A lone arginine, set in a loop, is the most distinctive residue of this site. It is the only arginine there, and the binder loop that meets it also reaches a cluster of phenylalanines. The target is the FKBP-type peptidyl-prolyl isomerase domain of trigger factor, a bacterial chaperone, from Thioalkalivibrio sulfidiphilus. The binder is a nanobody, a single antibody domain that grips mainly with three loops, CDR1, CDR2 and CDR3.

Every structure and every binding effect described here is computed, not measured.

Target sequence: GDQVIVDFDGSLDGEAFEGGKGEAMPVELGEGRMLAAFEDQLNGMKPGDEKTIDVPFPEDYPAENLKGKTAQFAIKVREVKEPTLP

Starting binder sequence: QVQLQESGGGLVQAGGSLRLSCTASGRISSNYLVGWFRQAPGKEREFVATVIWGGRSTDYADSVKGRFTISRDNAKNTVYLQMNSLKPEDTAVYYCAALSLLSDMRPENVDYWGQGTQVTVSS

In silico complex, binder last:
């Protein structure tokens, strides 16, 4: 799948949390490397698109402040790179 | 590029303690988890403990809760794993690992691995 380069800013109940902000993060769509709720929302987004999404973290997620919670992420797509055929 | 270097492994008797260190070279983003996985002979790598690189929130596997403590020293770019009340079941190679907070927390999704340090707990 495509590679998407994103900025994101996450919050819990309107408050920023540790580790919730990132810039120019590459995401390989379709690889299953990211939480599905986050990765799936990037499908179809174009450069310059912005979206706020809900990301539910699993109950067993290994970050105590996030496990079992739903965070809001403000996403901005910088780039979309199509895969190179073999 | 980030390189992770573990130290502190060794042989210890059951009930004893060890402290592992992991020093990062290069820049790790504040949205990363840094922590420890371990691999016992004949088993897959399993999660042990993490801390958010840009913060203080931690988590532990159920099998080590109350016995292991992860901590971070910002000035030294280092995470520590204090392992107390060690059991023979804790025998494994311990790997320092760094991965994005938003990743699906499986070993194949780890962005950076250390080389591993052997911990052997004798009965």
């Amino acid at each position: 799948g495509d590679q998407v380069i994103v900025d994101f800013d996450g919050s819990l109940d309107g408050e920023a949390f540790e580790g919730g902000k990132g810039e120019a993060m590459p995401v390989e769509l379709g690889e299953g490397r990211m939480l599905a709720a986050f990765e799936d929302q990037l499908n179809g987004m174009k450069p310059g698109d912005e979206k706020t999404i809900d990301v539910p973290f699993p109950e067993d997620y290994p970050a105590e402040n996030l496990k079992g919670k739903t965070a809001q992420f403000a996403i901005k797509v910088r780039e979309v790179k199509e895969p190179t055929l073999p | 590029q980030v390189q992770l270097q573990e130290s502190g492994g060794g042989l210890v008797q059951a009930g004893g303690s060890l402290r592992l260190s992991c020093t990062a070279s290069g820049r790790i983003s504040s949205n990363y988890l840094v922590g420890w996985f371990r691999q016992a002979p004949g088993k897959e790598r399993e999660f042990v403990a993490t801390v958010i690189w840009g913060g203080r929130s931690t988590d532990y596997a159920d099998s080590v809760k109350g016995r292991f403590t992860i901590s971070r020293d910002n000035a030294k770019n280092t995470v520590y794993l204090q392992m107390n009340s060690l059991k023979p079941e804790d025998t494994a190679v311990y790997y320092c690992a760094a991965l994005s907070l938003l990743s699906d927390m499986r070993p194949e999704n780890v962005d950076y691995w250390g080389q591993g340090t052997q911990v052997t707990v004798s009965s």

Residues are numbered sequentially along each chain shown, not by an antibody scheme. The arginine is the target's R33, and the phenylalanines are its F8, F38, F57 and F73. In the starting model, binder L102 in CDR3 packs against all four, while the backbone of binder D104 hydrogen-bonds to the backbone of R33. CDR1 and CDR2 cover neighboring ground around the target's G19, E18, P62 and N65. Each trial below edits the template, meaning the best design so far.

## Trial 1: G55Y + D59P

Both edits fall in CDR2. Should G55Y + D59P be adopted, the target is predicted to be held more weakly. In the template, G55 only grazes the target's E18. D59 does more: it packs against P62 and forms a salt bridge with K67, despite sitting near the like-charged E64. The new side chains have no reliably modelled position, so their contacts can't be read. A likely factor is that proline has no charge to offer K67, but the two edits are not separated. The template stays as it was.

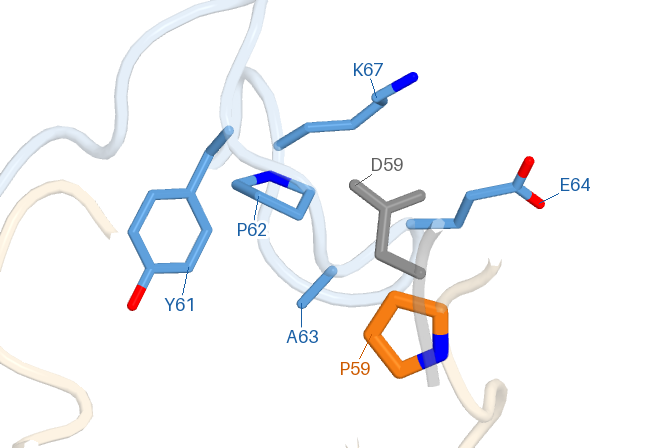
Close-up of D59P, with the old side chain in gray, the new one in orange and the target's Y61, P62, A63, E64 and K67 in blue. Here and below, any dashes link polar atoms that lie close in one sampled model; the description keeps to bonds found in a majority of the models.

## Trial 2: D104E + M105P

These edits are neighbors in CDR3. Here D104E + M105P is predicted to raise binding. D104 meets R33 through a backbone-to-backbone hydrogen bond. E104 keeps that bond and adds side-chain packing on R33 and L35 of the target. At the next position, P105 rests on Y61 and P62 just as M105 did. Elsewhere, binder L33 now packs on Y61 and I52 on A63. Glutamate is longer than aspartate with the same charge, which may explain its wider contact, though the gain belongs to the pair. Both edits are carried forward.

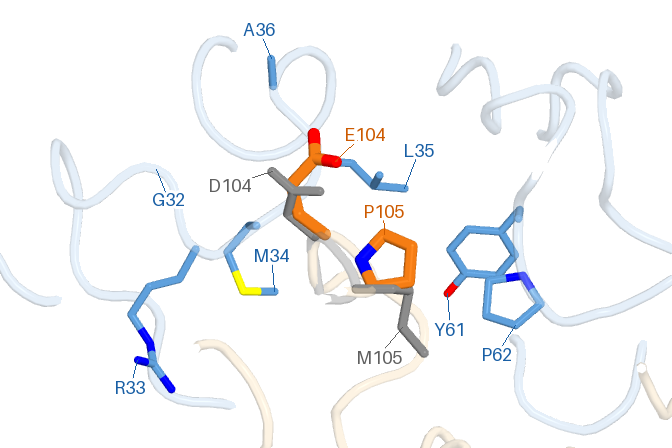
Close-up of D104E and M105P, with the target's G32, R33, M34, L35, A36, Y61 and P62.

## Trial 3: S103G + P105Q

Two CDR3 positions change, on either side of E104. S103G + P105Q vs. the template: much weaker, by prediction. S103 makes only marginal contact with the target's R33, M34, L35 and Y61, whereas P105 packs firmly on Y61 and P62. The model doesn't place either replacement with confidence. Glutamine's polar side chain probably suits the proline-and-tyrosine surface less well than proline does, but this trial can't say how much each edit costs. Neither is kept.

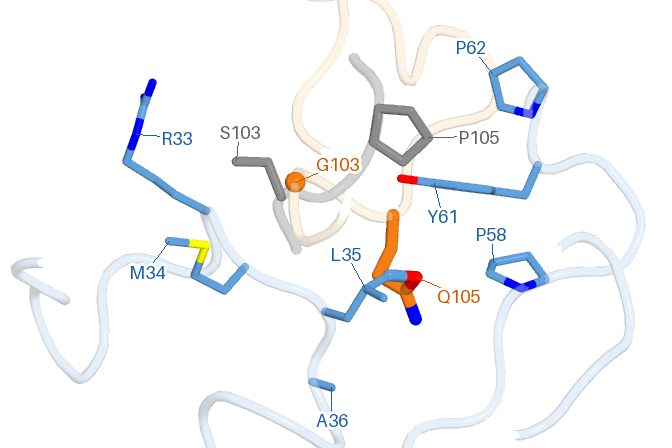
Close-up of S103G and P105Q, with the target's R33, M34, L35, A36, P58, Y61 and P62.

## Trial 4: L33P + L102F

One edit is in CDR1, the other in CDR3. So, the L33P + L102F variant versus the template: the variant is predicted to bind far more weakly. L33 packs on the target's Y61. L102 sits against F8, F38 and F73, and its backbone hydrogen-bonds to that of L35. After the edits, neither residue has a dependable modelled placement. Phenylalanine is as greasy as leucine but larger, so crowding among the target's phenylalanines is a plausible cause. The loss of L33 may contribute too. The template keeps both leucines.

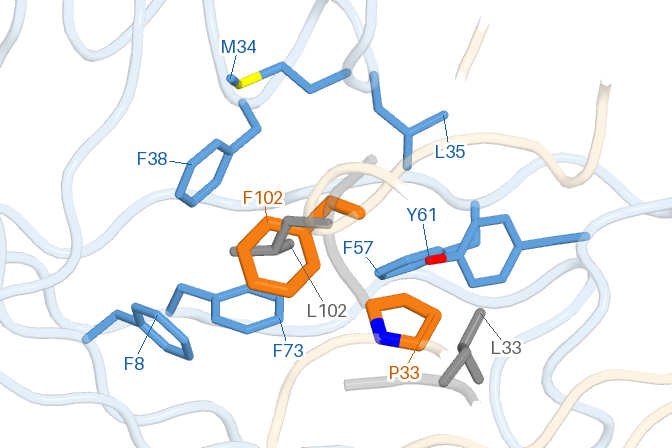
Close-up of L102F and L33P, with the target's F8, M34, L35, F38, F57, Y61 and F73.

## Trial 5: G54N + P105L

This trial pairs a CDR2 edit with another change at position 105 in CDR3. The G54N + P105L variant's predicted affinity for the target decreases. G54 has only a faint contact with the target's E18, while P105 packs on Y61 and P62. The contacts of N54 and L105 remain uncertain. Leucine is nonpolar, as proline is, so a loss of greasy character can't be the explanation here. The contacts leave the result unexplained, and the share of each edit is unknown. P105 and G54 remain.

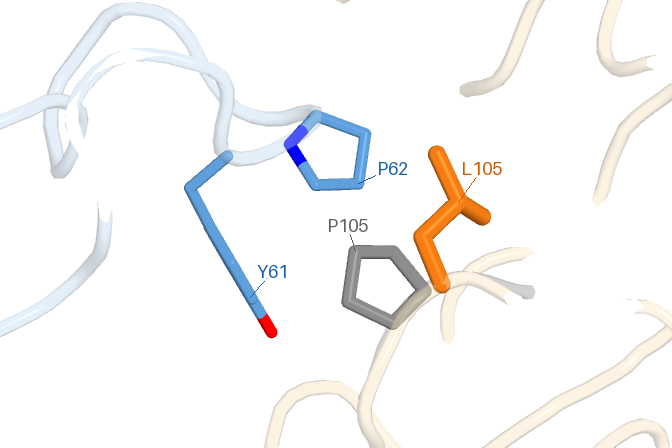
Close-up of P105L, with the target's Y61 and P62.

## Trial 6: L33S + E104D

Here CDR1 receives a serine, and CDR3 position 104 returns to its original aspartate. L33S + E104D in the binder is expected to lower affinity for the target. In the template, L33 packs on the target's Y61, and E104 packs on R33 and L35 while its backbone bonds to that of R33. The model gives no trustworthy contacts for the replacements. Both new side chains are smaller than the old ones, so reduced reach is a reasonable inference for the pair. The template is unchanged.

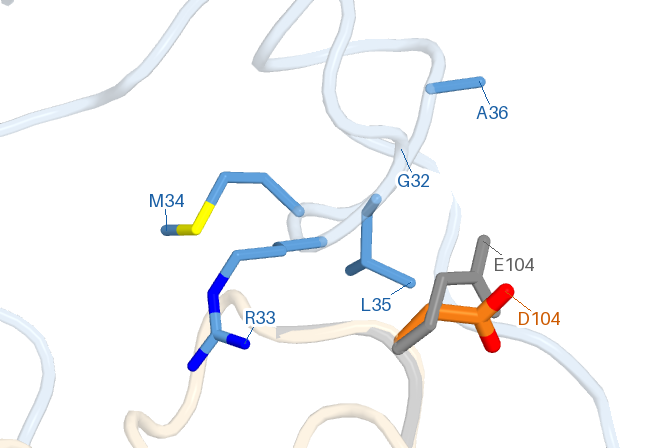
Close-up of E104D, with the target's G32, R33, M34, L35 and A36.

## Trial 7: L102Y + D111N

Both edits are in CDR3, one facing the phenylalanines and one facing the arginine. Should L102Y + D111N be adopted, the target is predicted to be held much more weakly. L102 packs on the target's F8, F38 and F73, and D111 forms a salt bridge with R33. The new contacts can't be trusted. Tyrosine is bulkier than leucine and brings a polar group to a greasy cluster, which probably hurts; asparagine also gives up the charge that pairs with R33. The trial doesn't divide the loss between them. L102 and D111 stay.

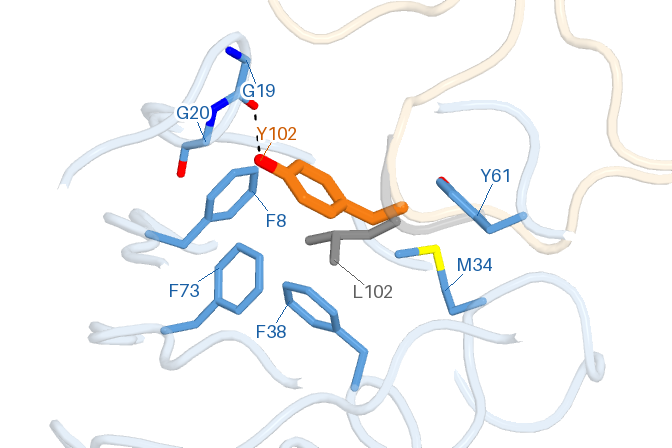
Close-up of L102Y, with the target's F8, G19, G20, M34, F38, Y61 and F73.

## Trial 8: E108R

This single CDR3 edit reverses a charge. Here E108R is predicted to keep binding about steady. Residue 108 hydrogen-bonds to the target's R33 through its own backbone, both before and after the edit. Nearby, the side chain of binder R106 loses its hydrogen bond to the backbone of G32. Since the contact at 108 comes from the backbone, the identity of the side chain probably matters little. The template keeps E108.

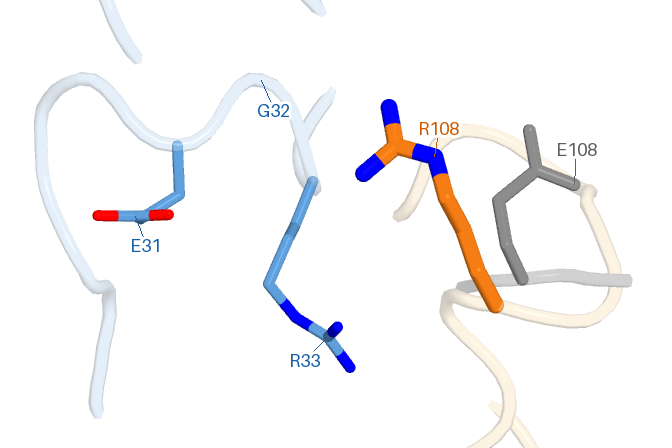
Close-up of E108R, with the target's E31, G32 and R33.

## Trial 9: N31D + L101I

One edit is in CDR1 and one in CDR3. N31D + L101I vs. the template: stronger, by prediction. N31 packs on the target's F8 and G19; D31 retains only F8. L101 packs on G19, F57 and L66; I101 keeps G19 and L66 but not F57. The backbone hydrogen bond from 101 to Y61 survives. The listed contacts shrink, if anything, so they don't explain the gain, nor can it be assigned to one edit. Both enter the template.

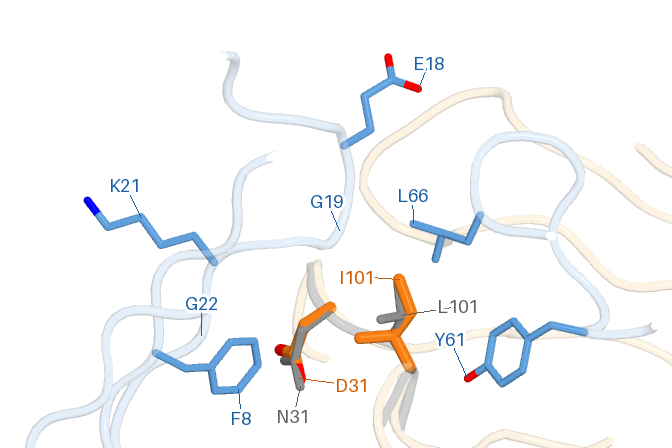
Close-up of L101I and N31D, with the target's F8, E18, G19, K21, G22, Y61 and L66.

## Trial 10: S57N

This is a single CDR2 edit. So, the S57N variant versus the template: they are predicted to bind about the same. The side chain of S57 hydrogen-bonds to the backbones of the target's E64 and N65 and to the N65 side chain, on which it also packs. N57 still packs on N65 but shifts its hydrogen bonds to E18, using both backbone and side chain. Binder D31 also gains contact with G19. Both residues are small and polar, so one set of polar contacts may simply stand in for the other. S57 stays in the template.

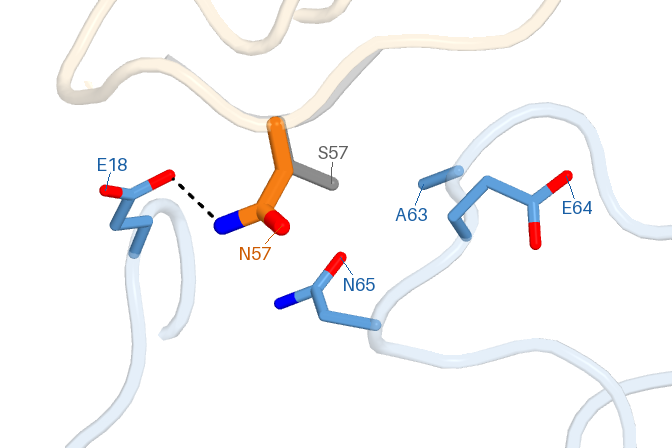
Close-up of S57N, with the target's E18, A63, E64 and N65.

## Trial 11: N109K

A single CDR3 edit replaces a neutral side chain with a positive one. The N109K variant's predicted affinity for the target increases. The side chain of N109 bonds to the backbone of R33 and packs on that residue. K109 instead sends its side chain to the backbone of E31, packs on G32 and R33, and bonds to R33 through its own backbone. Elsewhere, L33 gains P62 and A63 and D31 gains G19, while I52 loses A63 and S57 loses its bonds to the backbones of E64 and N65. Lysine's greater length probably helps it reach further along the target loop. K109 joins the template.

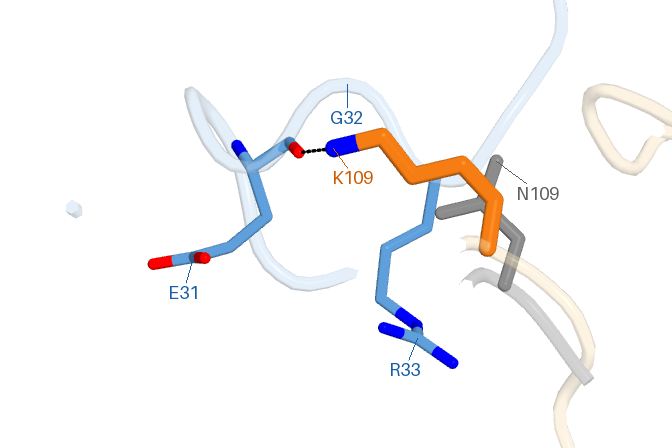
Close-up of N109K, with the target's E31, G32 and R33.

## Trial 12: E104I

This edit tests position 104 alone, swapping a charged side chain for a greasy one. E104I in the binder is expected to lower affinity for the target. E104 packs on R33 and L35; I104 packs on both and on M34, with the backbone bond to R33 intact. Local contact is therefore not what is lost. Elsewhere, L33 lets go of P62 and A63, and S57 trades its hydrogen bond with E18 for one with N65. A likely reason for the drop is that isoleucine has no negative charge to set beside R33. E104 stays.

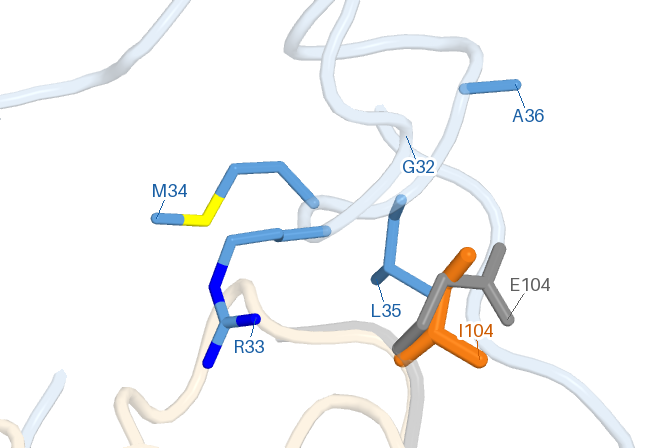
Close-up of E104I, with the target's G32, R33, M34, L35 and A36.

## Trial 13: S30R + E104R

Both edits introduce arginine, one in CDR1 and one in CDR3. Should S30R + E104R be adopted, the target is predicted to be held more weakly. Position 30 has only slight contact with the target, before and after. R104 keeps the backbone bond to R33, and its side chain bonds to the backbone of M34 and packs on M34 and L35, but the packing on R33 disappears. L33 again loses P62 and A63. Two positive charges at R33 probably repel, though S30R can't be ruled out as a contributor. Neither edit is kept.

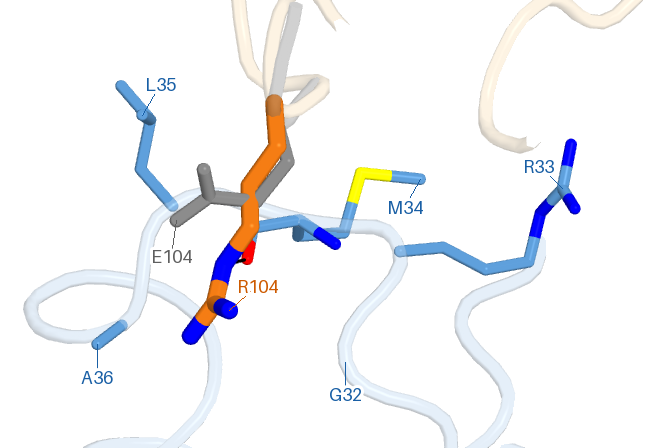
Close-up of E104R, with the target's G32, R33, M34, L35 and A36.

## Trial 14: D31A

This CDR1 edit trims a side chain almost to nothing. Here D31A is predicted to lower binding sharply. D31 packs on the target's F8, G19 and G22; A31 reaches only F8. L33 loses P62 and A63, and S57 loses its bond with E18. Some contacts appear in exchange, including Y32 on M25 and I52 on A63, but they evidently don't compensate in the prediction. Alanine is small and uncharged, so it probably offers too little here. D31 remains.

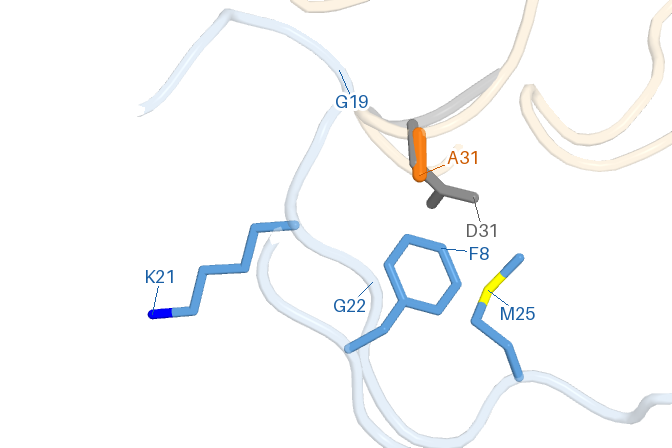
Close-up of D31A, with the target's F8, G19, K21, G22 and M25.

## Trial 15: D31I

The same CDR1 position now receives a larger, nonpolar side chain. D31I vs. the template: much weaker, by prediction. I31 keeps no stable contact with the target, where D31 touched F8, G19 and G22. Neighboring Y32 takes up G19, L66 and the backbone of E18, but I101 loses both G19 and its backbone bond to Y61, and D59 loses A63. Size alone evidently doesn't rescue this position; the lack of any polar group may be part of the problem. D31 remains.

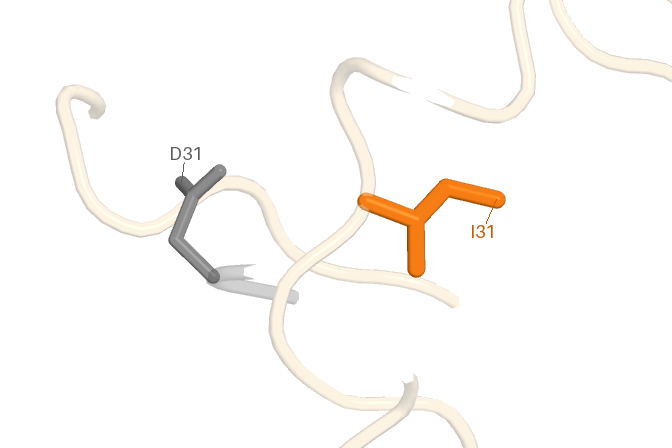
Close-up of D31I, with the old binder laid onto the new pose and no target residue close enough to be drawn.

## Trial 16: D111R

This single CDR3 edit reverses the charge facing R33. So, the D111R variant versus the template: the variant is predicted to bind tighter. D111 forms a salt bridge with R33, whereas R111 places a like charge near it. E104 loses its packing on R33 and L35, and I101 loses G19; the one listed gain is L102 on V55. Read by contacts alone, this should be a poor trade, so they don't explain the outcome. R111 is carried forward.

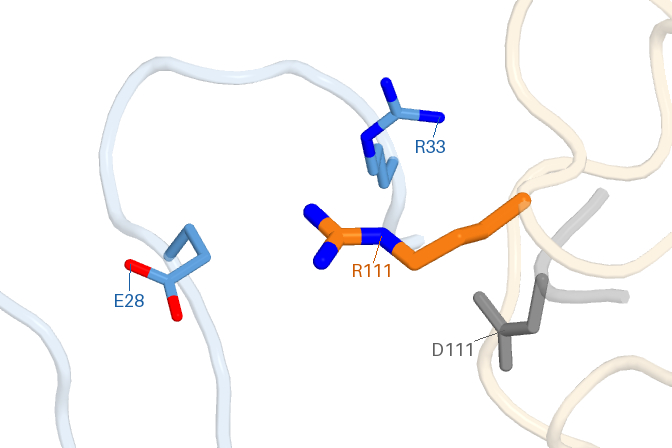
Close-up of D111R, with the target's E28 and R33.

## Trial 17: D31Y + S57N

CDR1 position 31 changes again, together with the CDR2 edit from trial 10. The D31Y + S57N variant's predicted affinity for the target increases. Y31 keeps D31's contacts with F8, G19 and G22 and adds M25. N57 makes the same hydrogen bonds to E18 as S57 does. Contacts also return elsewhere: I52 and I101 on G19, and E104 on R33. Tyrosine's large aromatic ring probably suits F8 and M25. S57N alone was roughly neutral in an earlier template, which points toward D31Y without proving it. Both edits are kept.

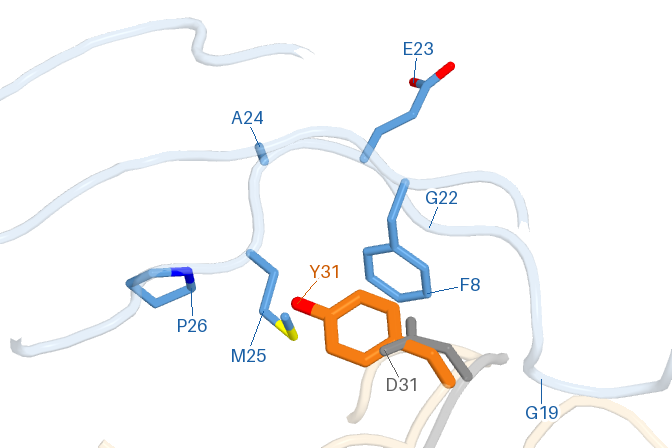
Close-up of D31Y, with the target's F8, G19, G22, E23, A24, M25 and P26.

## Trial 18: S103G

This CDR3 edit appeared in trial 3 beside P105Q and now stands alone. S103G in the binder is expected to raise affinity for the target. Position 103 hydrogen-bonds to Y61 through its backbone, and glycine preserves that bond. Binder S100 gains packing on M34, while I101 loses G19. The serine side chain is probably dispensable, although that doesn't fully explain a gain. The contrast with trial 3 casts suspicion on P105Q there, with the caution that the template has since changed. G103 is adopted.

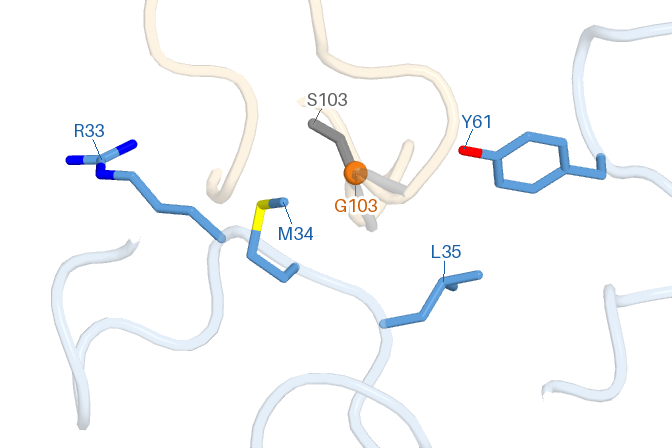
Close-up of S103G, with the target's R33, M34, L35 and Y61.

## The overall best

The design from trial 18 is the overall best, predicted to bind far better than the start. It carries N31Y, S57N, L101I, S103G, D104E, M105P, N109K and D111R.

Final binder sequence: QVQLQESGGGLVQAGGSLRLSCTASGRISSYYLVGWFRQAPGKEREFVATVIWGGRNTDYADSVKGRFTISRDNAKNTVYLQMNSLKPEDTAVYYCAALSILGEPRPEKVRYWGQGTQVTVSS

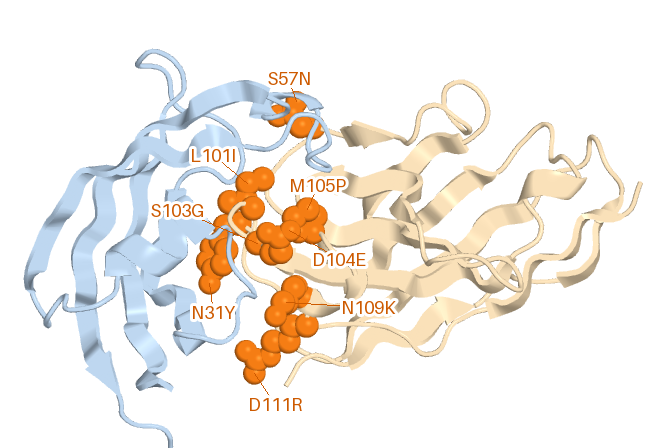
The whole final complex, with the target in pale blue, the binder in pale orange and the side chains that differ from the start as orange spheres.

## What this target wants from a binder

The predictions favor a greasy, medium-sized side chain at binder position 102, against the target's F8, F38, V55 and F73. Leucine fills that role; phenylalanine and tyrosine both coincide with large losses, though each was tried with a second edit.

Around R33, position 104 favors glutamate. Isoleucine alone does worse, as do aspartate and arginine in pairs. Yet negative charge isn't favored everywhere nearby: lysine at 109 and arginine at 111 each help on their own, the latter for reasons the contacts don't show. Position 108 tolerates either charge.

Against Y61 and P62, position 105 favors proline over leucine and especially glutamine, with the doubt that every change there came with another. Glycine suits 103, where the backbone makes the contact.

In CDR1, position 31 favors tyrosine, with aspartate a workable earlier choice; alanine and isoleucine are best avoided. Leucine at 33 is worth keeping, since proline and serine there accompany losses. In CDR2, position 57 accepts serine or asparagine, and D59 is best left to pair with K67, though its replacement was never tested alone.